# Reading a nanobody interface, mutation by mutation

The starting design is a 115-residue nanobody modelled against an RNA-binding S4 domain-containing protein from the FCB group of bacteria.

Target sequence: MRLDIFLKNTGLIKQRSEAKRACDAGRVQIGGQQAKASHAVVVGEQIHIATPSRLLDIEVLGIPERPPSRRDRRRFYRILREEYLDPYEDLSF

Starting nanobody: QLQLVESGGGLVQAGGSMRLSCAASRNIGADLMGWHRQAPGKQRELVAKIDFDTITYADSVKGRFTISRDNTKNTVYLQMNSLKVEDTAVYYCAAVDLFTRKSYWGQGTQVTVSS

Computed backbone of the complex, before any changes:
């Protein structure tokens, strides 16, 4: 499954086009490197996602064969780290 | 490391327009980009900042200034219209790396608005 589809289907990123933009911008990383939106997701991978409001690290627990229900989304990943950023303080330079 | 270089400042008459540029030394897609200014005798203040879908302006510049970026050129712009004498300041480009939370600053460019 493509990374952009995985991010959208698990609800980690709301829209597929947004997930693609985040990958292309280098805001989604695997193994300390920018991940391509077309990257084939593998169970056990750690995915690092940066937004102005938080850093989110997850572990892939499974690959959905089709879009899961909202309740089932959390079965496919585990949150390893979530760090809240105050975008106004951290971004006040 | 990230280096930021501002250009486009100078002398302009009140009511005039000016465009500032900020050239970055690497891809800035994973950075929050912004413009700050410091007027003589005042503290540095945020002018504008830009993310994907979110742009924030200081109230004093809303409707007059427009921030934009071109990630293919690693460049951020500040279009300043309807300039006022109170816009006279040194303007700084700034970046925050979203993964490391490190901040980077340019050397600044002087903007002087004459009446």
């Amino acid at each position: 499954m493509r990374l952009d589809i995985f991010l959208k289907n698990t609800g980690l990123i709301k829209q597929r086009s947004e997930a693609k933009r985040a990958c292309d911008a280098g805001r989604v990383q695997i193994g300390g490197q920018q991940a391509k939106a077309s990257h084939a997701v593998v169970v056990g991978e750690q995915i690092h996602i940066a937004t102005p409001s938080r850093l989110l690290d997850i572990e892939v627990l499974g690959i959905p064969e089709r879009p899961p229900s909202r309740r089932d989304r959390r079965r496919f990943y585990r949150i390893l780290r979530e760090e809240y950023l105050d975008p106004y303080e951290d971004l006040s330079f | 490391q990230l280096q930021l270089v501002e250009s486009g400042g100078g002398l302009v008459q009140a009511g005039g327009s000016m465009r500032l540029s900020c050239a970055a030394s690497r891809n800035i897609g994973a950075d929050l980009m912004g413009w700050h200014r410091q007027a003589p005798g005042k503290q540095r203040e945020l002018v504008a900042k830009i993310d994907f879908d979110t742009i924030t302006y200081a109230d004093s510049v809303k409707g007059r200034f427009t921030i934009s970026r071109d990630n293919t050129k690693n460049t951020v712009y500040l279009q300043m219209n309807s300039l006022k004498v109170e816009d006279t300041a040194v303007y700084y480009c700034a970046a925050v790396d979203l993964f490391t939370r490190k901040s980077y600053w340019g050397q600044g460019t002087q903007v002087t608005v004459s009446s």

Nothing here is measured in a lab: both the structures and the outcomes are computed predictions. Residues are numbered sequentially along each chain, with no antibody numbering scheme, and all mutations are in the binder.

The binder's CDR1 loop makes backbone hydrogen bonds to target A25 and R27. In CDR2, D51 forms a salt bridge with target R27, and F52 rests against target A25 and R27. In CDR3, L98 and F99 also meet target R27, while V96 and R101 reach the target's C-terminal stretch. Each step builds on the best design so far, called the current lead.

## Step 1: R101V

Binder R101 forms salt bridges with target E83 and D90 and lies against target L85. Is R101V predicted to make the binder less effective?

Result: Yes, far less effective, so the starting design remains the current lead. The variant cannot be placed on the target with confidence. A short, neutral valine probably lacks the reach and polar tip that this acidic stretch favors.

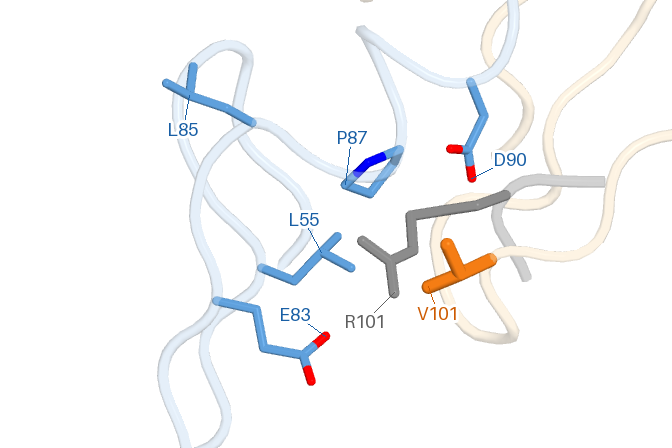
R101V, with the old side chain in gray, the new one in orange, and target L55, E83, L85, P87 and D90 in blue. Dashes in these pictures mark polar contacts in a single prediction; the text counts only contacts that most of the models share.

## Step 2: A95W+V96W

In CDR3, A95 grazes target F93, and V96 sits against target L91 and F93. Would you expect A95W+V96W to keep, gain or lose binding?

Result: Likely to lose a great deal, and the pair is dropped. No reliable bound arrangement emerges. Adjacent tryptophans may be too bulky here, though neither can be blamed alone.

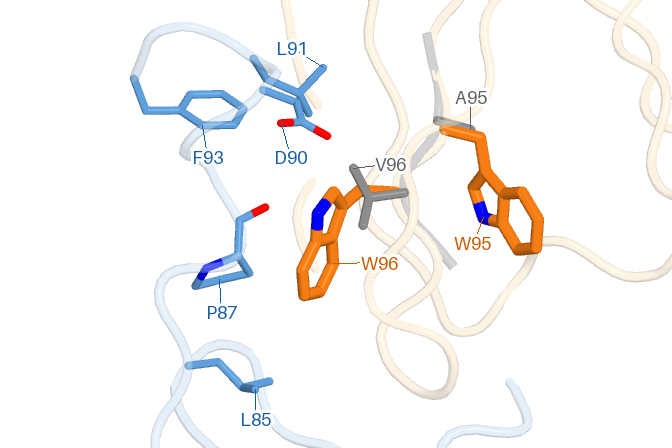
A95W+V96W beside target L85, P87, D90, L91 and F93.

## Step 3: G29N

G29, in CDR1, hydrogen bonds through its backbone to target R27. What would you expect G29N to do to binding strength, if anything?

Result: Probably strengthen it, and the variant becomes the current lead. N29 rests on target A25, while the backbone of binder A30 takes up the bond to target R27. Binder L98 gains target A50, binder L32 loses target L91, and binder R69 no longer sits near the like-charged target R27. Asparagine may settle the loop into a better fit.

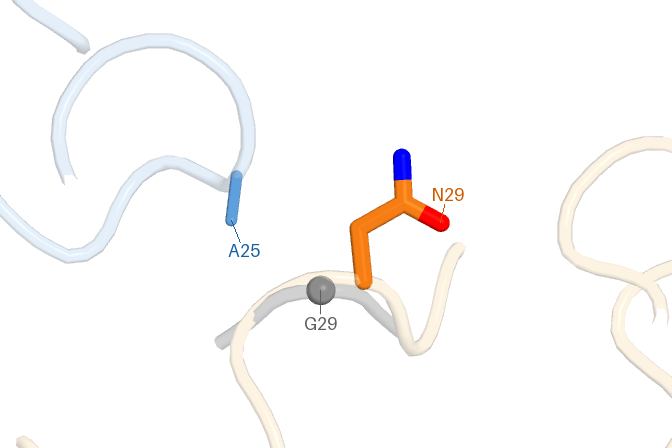
G29N next to target A25.

## Step 4: R101K

In the current lead, binder R101 leans on target L85. Is predicted binding enhanced by R101K?

Result: No, greatly diminished, and arginine stays. The lysine variant has no dependable placement. Since both residues are positive, charge alone seems insufficient, and arginine's longer reach or flat, hydrogen-bonding tip may matter.

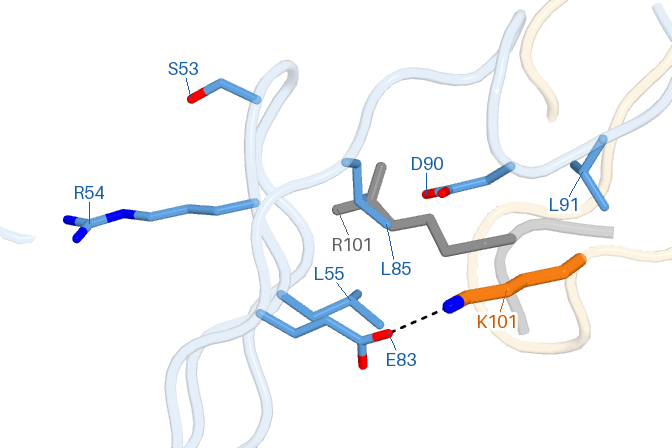
R101K among target S53, R54, L55, E83, L85, D90 and L91.

## Step 5: D31E+A94L

D31, in CDR1, only brushes target R27, while A94, at the base of CDR3, contacts target F93. Does D31E+A94L weaken or strengthen predicted binding?

Result: It strengthens it, and both mutations join G29N in the current lead. E31 still only brushes target R27, but L94 now lies against target D90 and L91. The binder shifts, bringing its L32 onto target Y88 and L91 and letting its H36 hydrogen bond to the backbone of target D90. The contacts point to leucine filling space, although this step cannot separate the two mutations.

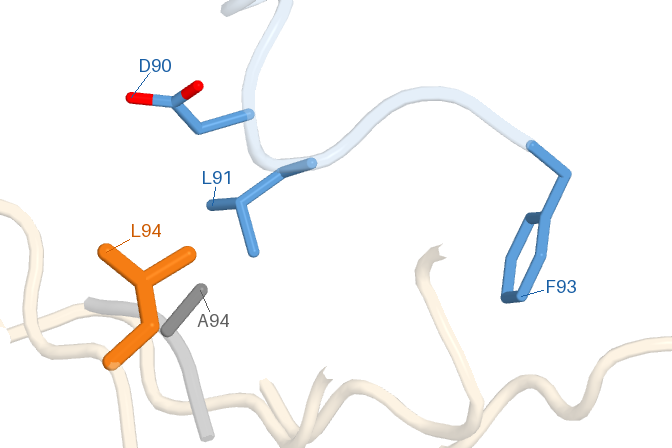
A94L with target D90, L91 and F93.

## Step 6: L94A

This mutation trims binder L94, which contacts target D90 and L91, back to alanine while keeping E31. Up, down or flat: predicted binding after L94A?

Result: Down, so leucine stays. The binder shifts, and A94 scarcely reaches target F93. Binder H36 loses its hold on target D90, and binder L32 leaves target Y88. This isolates a benefit from leucine, whose bulk probably supports the neighbouring contacts.

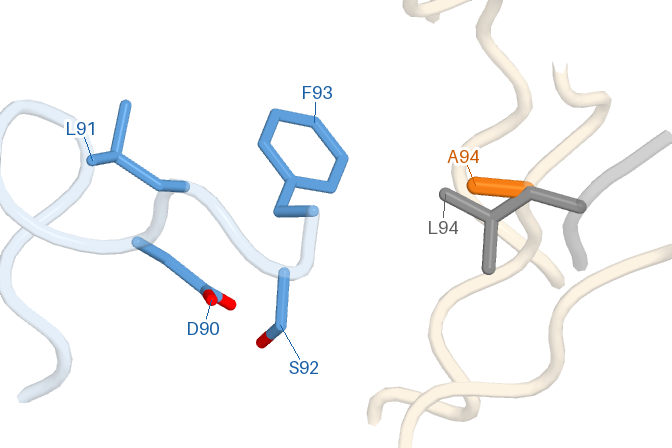
L94A with target D90, L91, S92 and F93.

## Step 7: L32M+L98E

L32, in CDR1, touches target P52, Y88 and L91. L98, in CDR3, nestles among target R27, A50, T51, P52 and Y88. Is L32M+L98E predicted to make the binder less effective?

Result: Yes, much less effective, and neither mutation is kept. The complex is too uncertain to read contacts from. Placing glutamate's charge in a largely nonpolar site is a plausible cause, but methionine may contribute.

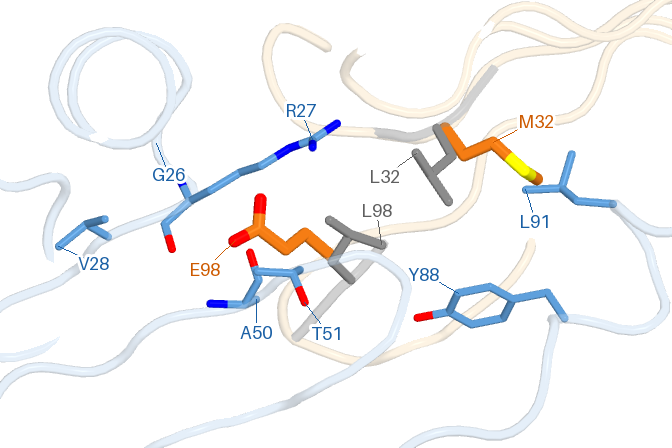
L32M+L98E laid onto the earlier design's pose, near target R27, A50, T51, Y88 and L91.

## Step 8: N29G

Binder N29 rests on target A25. With E31 and L94 now in place, is N29G expected to keep, gain or lose binding?

Result: Likely to lose binding by a wide margin, so asparagine stays. The backbone bond to target R27 returns from binder A30 to G29, binder R69 again approaches that arginine, and binder H36 no longer presses against target D90. This mirrors much of step 3, supporting the idea that asparagine positions CDR1 better than flexible glycine does.

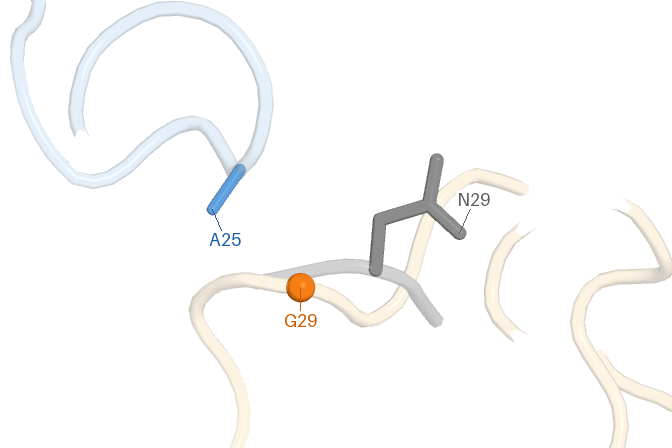
N29G next to target A25.

## Step 9: S103R

S103, in CDR3, hydrogen bonds to target D90. What, if anything, should S103R do to the strength of binding?

Result: Probably weaken it, and serine is retained. R103 bonds to the backbone of target E89, and the binder moves. Its L32 loses target P52 and Y88, and its H36 loses the bond to target D90. The long side chain may disturb the fit more than its new bond repays.

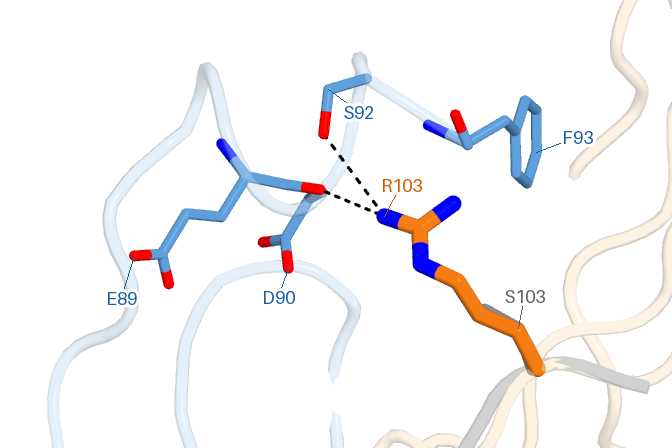
S103R beside target E89, D90, S92 and F93.

## Step 10: D51I+R101Y

Binder D51 forms a salt bridge with target R27. Binder R101 now lies along target L85 and Y88 and bonds to the backbone of target D86. Is modelled binding enhanced by D51I+R101Y?

Result: No, sharply diminished, and the current lead stands. I51 only skims target L91, and Y101 keeps just target L85. Binder E31 pairs with target R27 and binder F52 gains target A50 and T51, but binder A30 loses its backbone bonds to target A25 and R27. The lost polar contacts probably outweigh the gains, with each mutation's share unknown.

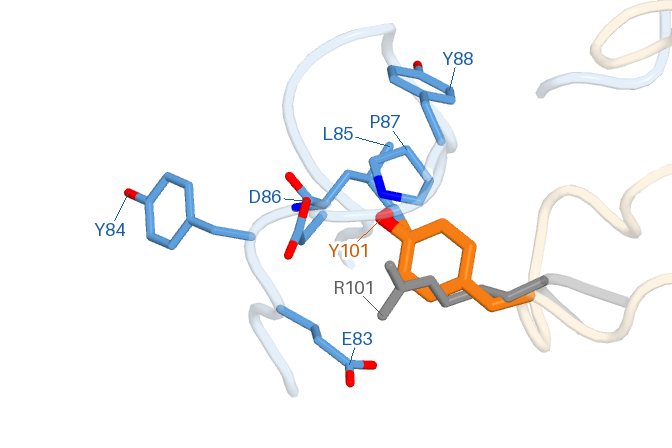
R101Y along target E83, Y84, L85, D86, P87 and Y88.

## Step 11: R101S

Here binder R101, with its contacts to target L85, D86 and Y88, changes alone. Does R101S weaken or strengthen computed binding?

Result: It weakens it greatly, and the mutation is discarded. S101 makes only glancing contact with target L85. Serine can form hydrogen bonds, but appears too short to reach arginine's partners.

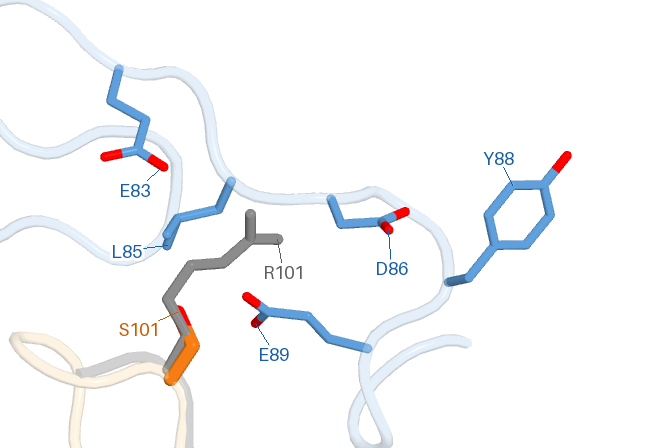
R101S with target E83, L85, D86, Y88 and E89.

## Step 12: D53E+T56D

In CDR2, D53 forms a salt bridge with target R21, and T56 touches target F93. Is predicted binding up, down or flat after D53E+T56D?

Result: Far down, so neither is carried forward. E53 sits near the like-charged target E18 in place of the salt bridge. D56 still touches target F93, while binder L98 loses target Y88. Charge repulsion could be responsible, as could an acid against an aromatic ring.

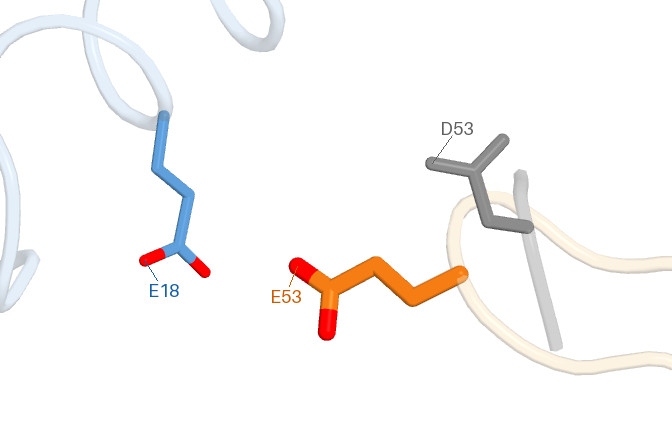
D53E near target E18, with the old binder laid onto the new pose.

## Step 13: A58S

A58, in CDR2, also lies against target F93. Is A58S expected to make the binder less effective?

Result: No, about equally effective, and the current lead keeps alanine. S58 preserves the contact with target F93, suggesting that either small side chain fits.

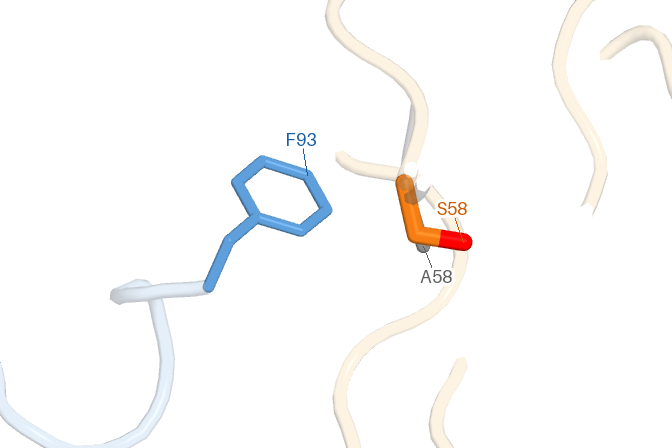
A58S beside target F93.

## Step 14: E31D+R101K

Binder E31 lightly touches target R27, and binder R101 engages target L85, Y88 and the D86 backbone. Would you expect E31D+R101K to keep, gain or lose binding?

Result: Likely to lose binding, and the pair is set aside. D31 stays marginal. K101 contacts target L85 and forms a salt bridge with target E83, but lacks the backbone bond, and target Y88 loses contact with binder positions 32, 98 and 101. Step 4 makes lysine the likelier cause, without excluding a role for E31D.

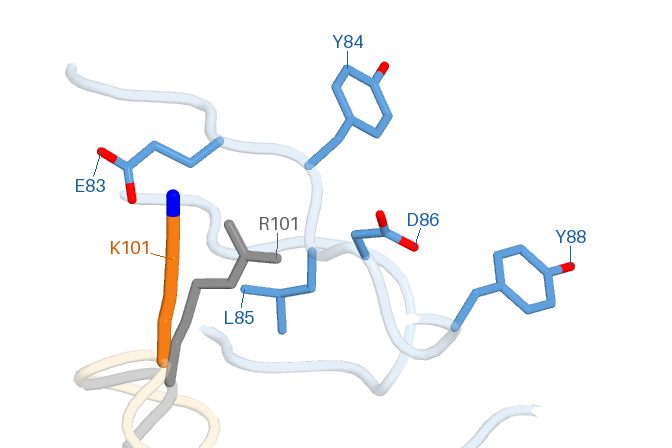
R101K with target E83, Y84, L85, D86 and Y88.

## Step 15: L98I

Binder L98 is surrounded by target R27, A50, T51, P52 and Y88. What would you expect L98I to do to binding strength?

Result: Probably weaken it, so leucine remains. I98 keeps the other partners but trades packing against target Y88 for a backbone hydrogen bond to it. Isoleucine branches closer to the backbone and may fill this site less well.

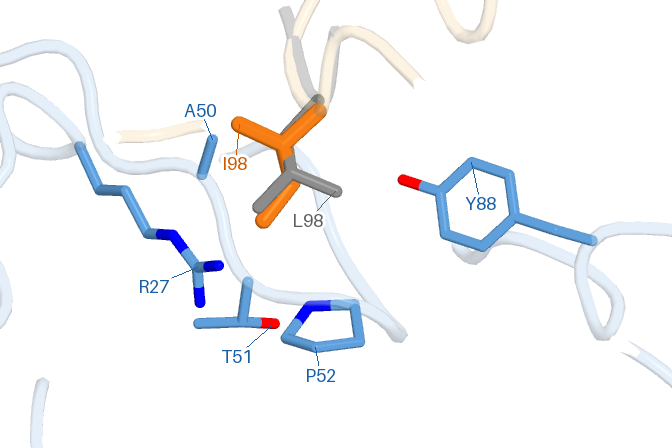
L98I among target R27, A50, T51, P52 and Y88.

## Step 16: F52D

F52, in CDR2, covers target R21, A25 and R27. Is predicted binding enhanced by F52D?

Result: No, severely diminished, and phenylalanine stays. No trustworthy bound position is found. Although aspartate complements the arginines in charge, it probably cannot replace a broad ring lying across them.

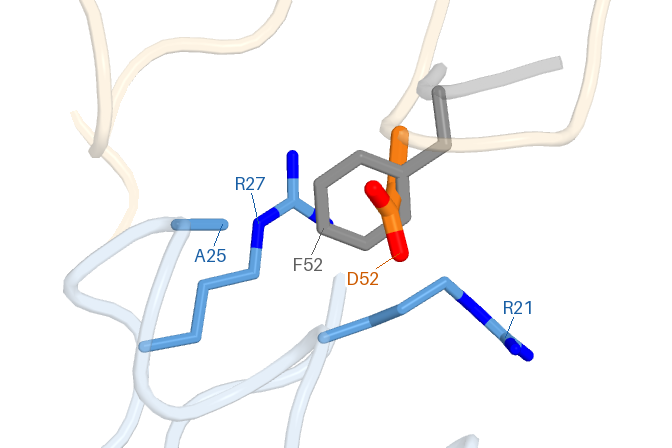
F52D facing target R21, A25 and R27.

## Step 17: L98N

This mutation puts a polar residue of similar size in place of binder L98, amid target R27, A50, T51, P52 and Y88. Does L98N weaken or strengthen predicted binding?

Result: It weakens it greatly, and the current lead is unchanged. The variant's placement is too uncertain to describe. An amide probably gives up water here without finding good partners, consistent with the preference for a nonpolar residue suggested by steps 7 and 15.

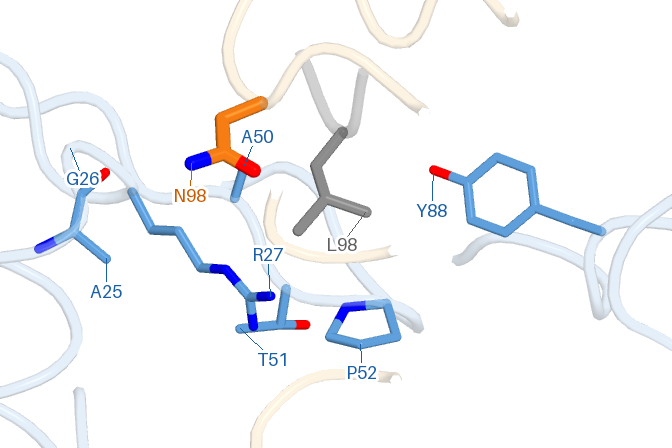
L98N laid onto the earlier design's pose, with target A25, G26, R27, A50, T51, P52 and Y88.

## What this target wants from a binder

The best design in the series is G29N+D31E+A94L, from step 5. It ranks far above the start, and its interface is predicted with moderate confidence.

Final nanobody: QLQLVESGGGLVQAGGSMRLSCAASRNINAELMGWHRQAPGKQRELVAKIDFDTITYADSVKGRFTISRDNTKNTVYLQMNSLKVEDTAVYYCLAVDLFTRKSYWGQGTQVTVSS

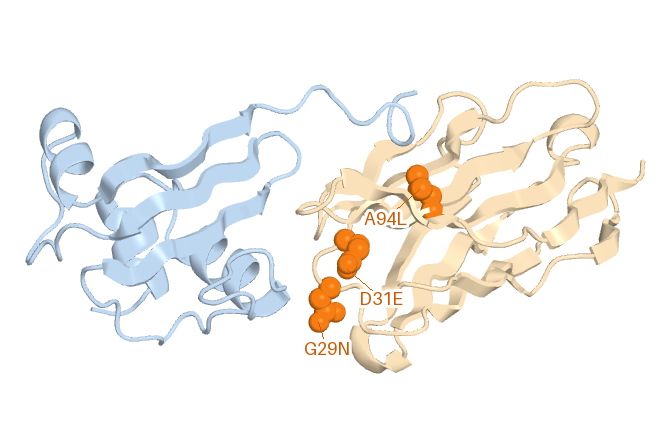
The whole final complex, with the target in pale blue, the binder in pale orange and the side chains that differ from the start as orange spheres.

Around target R21, A25 and R27, the predictions favor asparagine over glycine at binder position 29, backbone hydrogen bonds from binder A30, and phenylalanine's ring at 52. Binder D51 and D53 supply salt bridges to the target arginines, though each is changed only alongside another mutation.

At the surface formed by target A50, T51, P52 and Y88, they favor a nonpolar side chain of matching shape at binder position 98, with leucine ahead of isoleucine and far ahead of asparagine. Binder L32 and F99 add nearby packing, but their individual contributions are untested.

Along the target's C-terminal stretch, they favor leucine over alanine at binder position 94, small, polar serine over arginine at 103, and arginine at 101, where even lysine falls short. Binder position 58 accepts alanine or serine, and no separate benefit is established for E31.

The predictions argue against shortening binder R101, putting polar groups in place of binder F52 or L98, and crowding positions 95 and 96 with a pair of tryptophans. On this target, a complementary charge appears to be a poor substitute for a side chain that fits.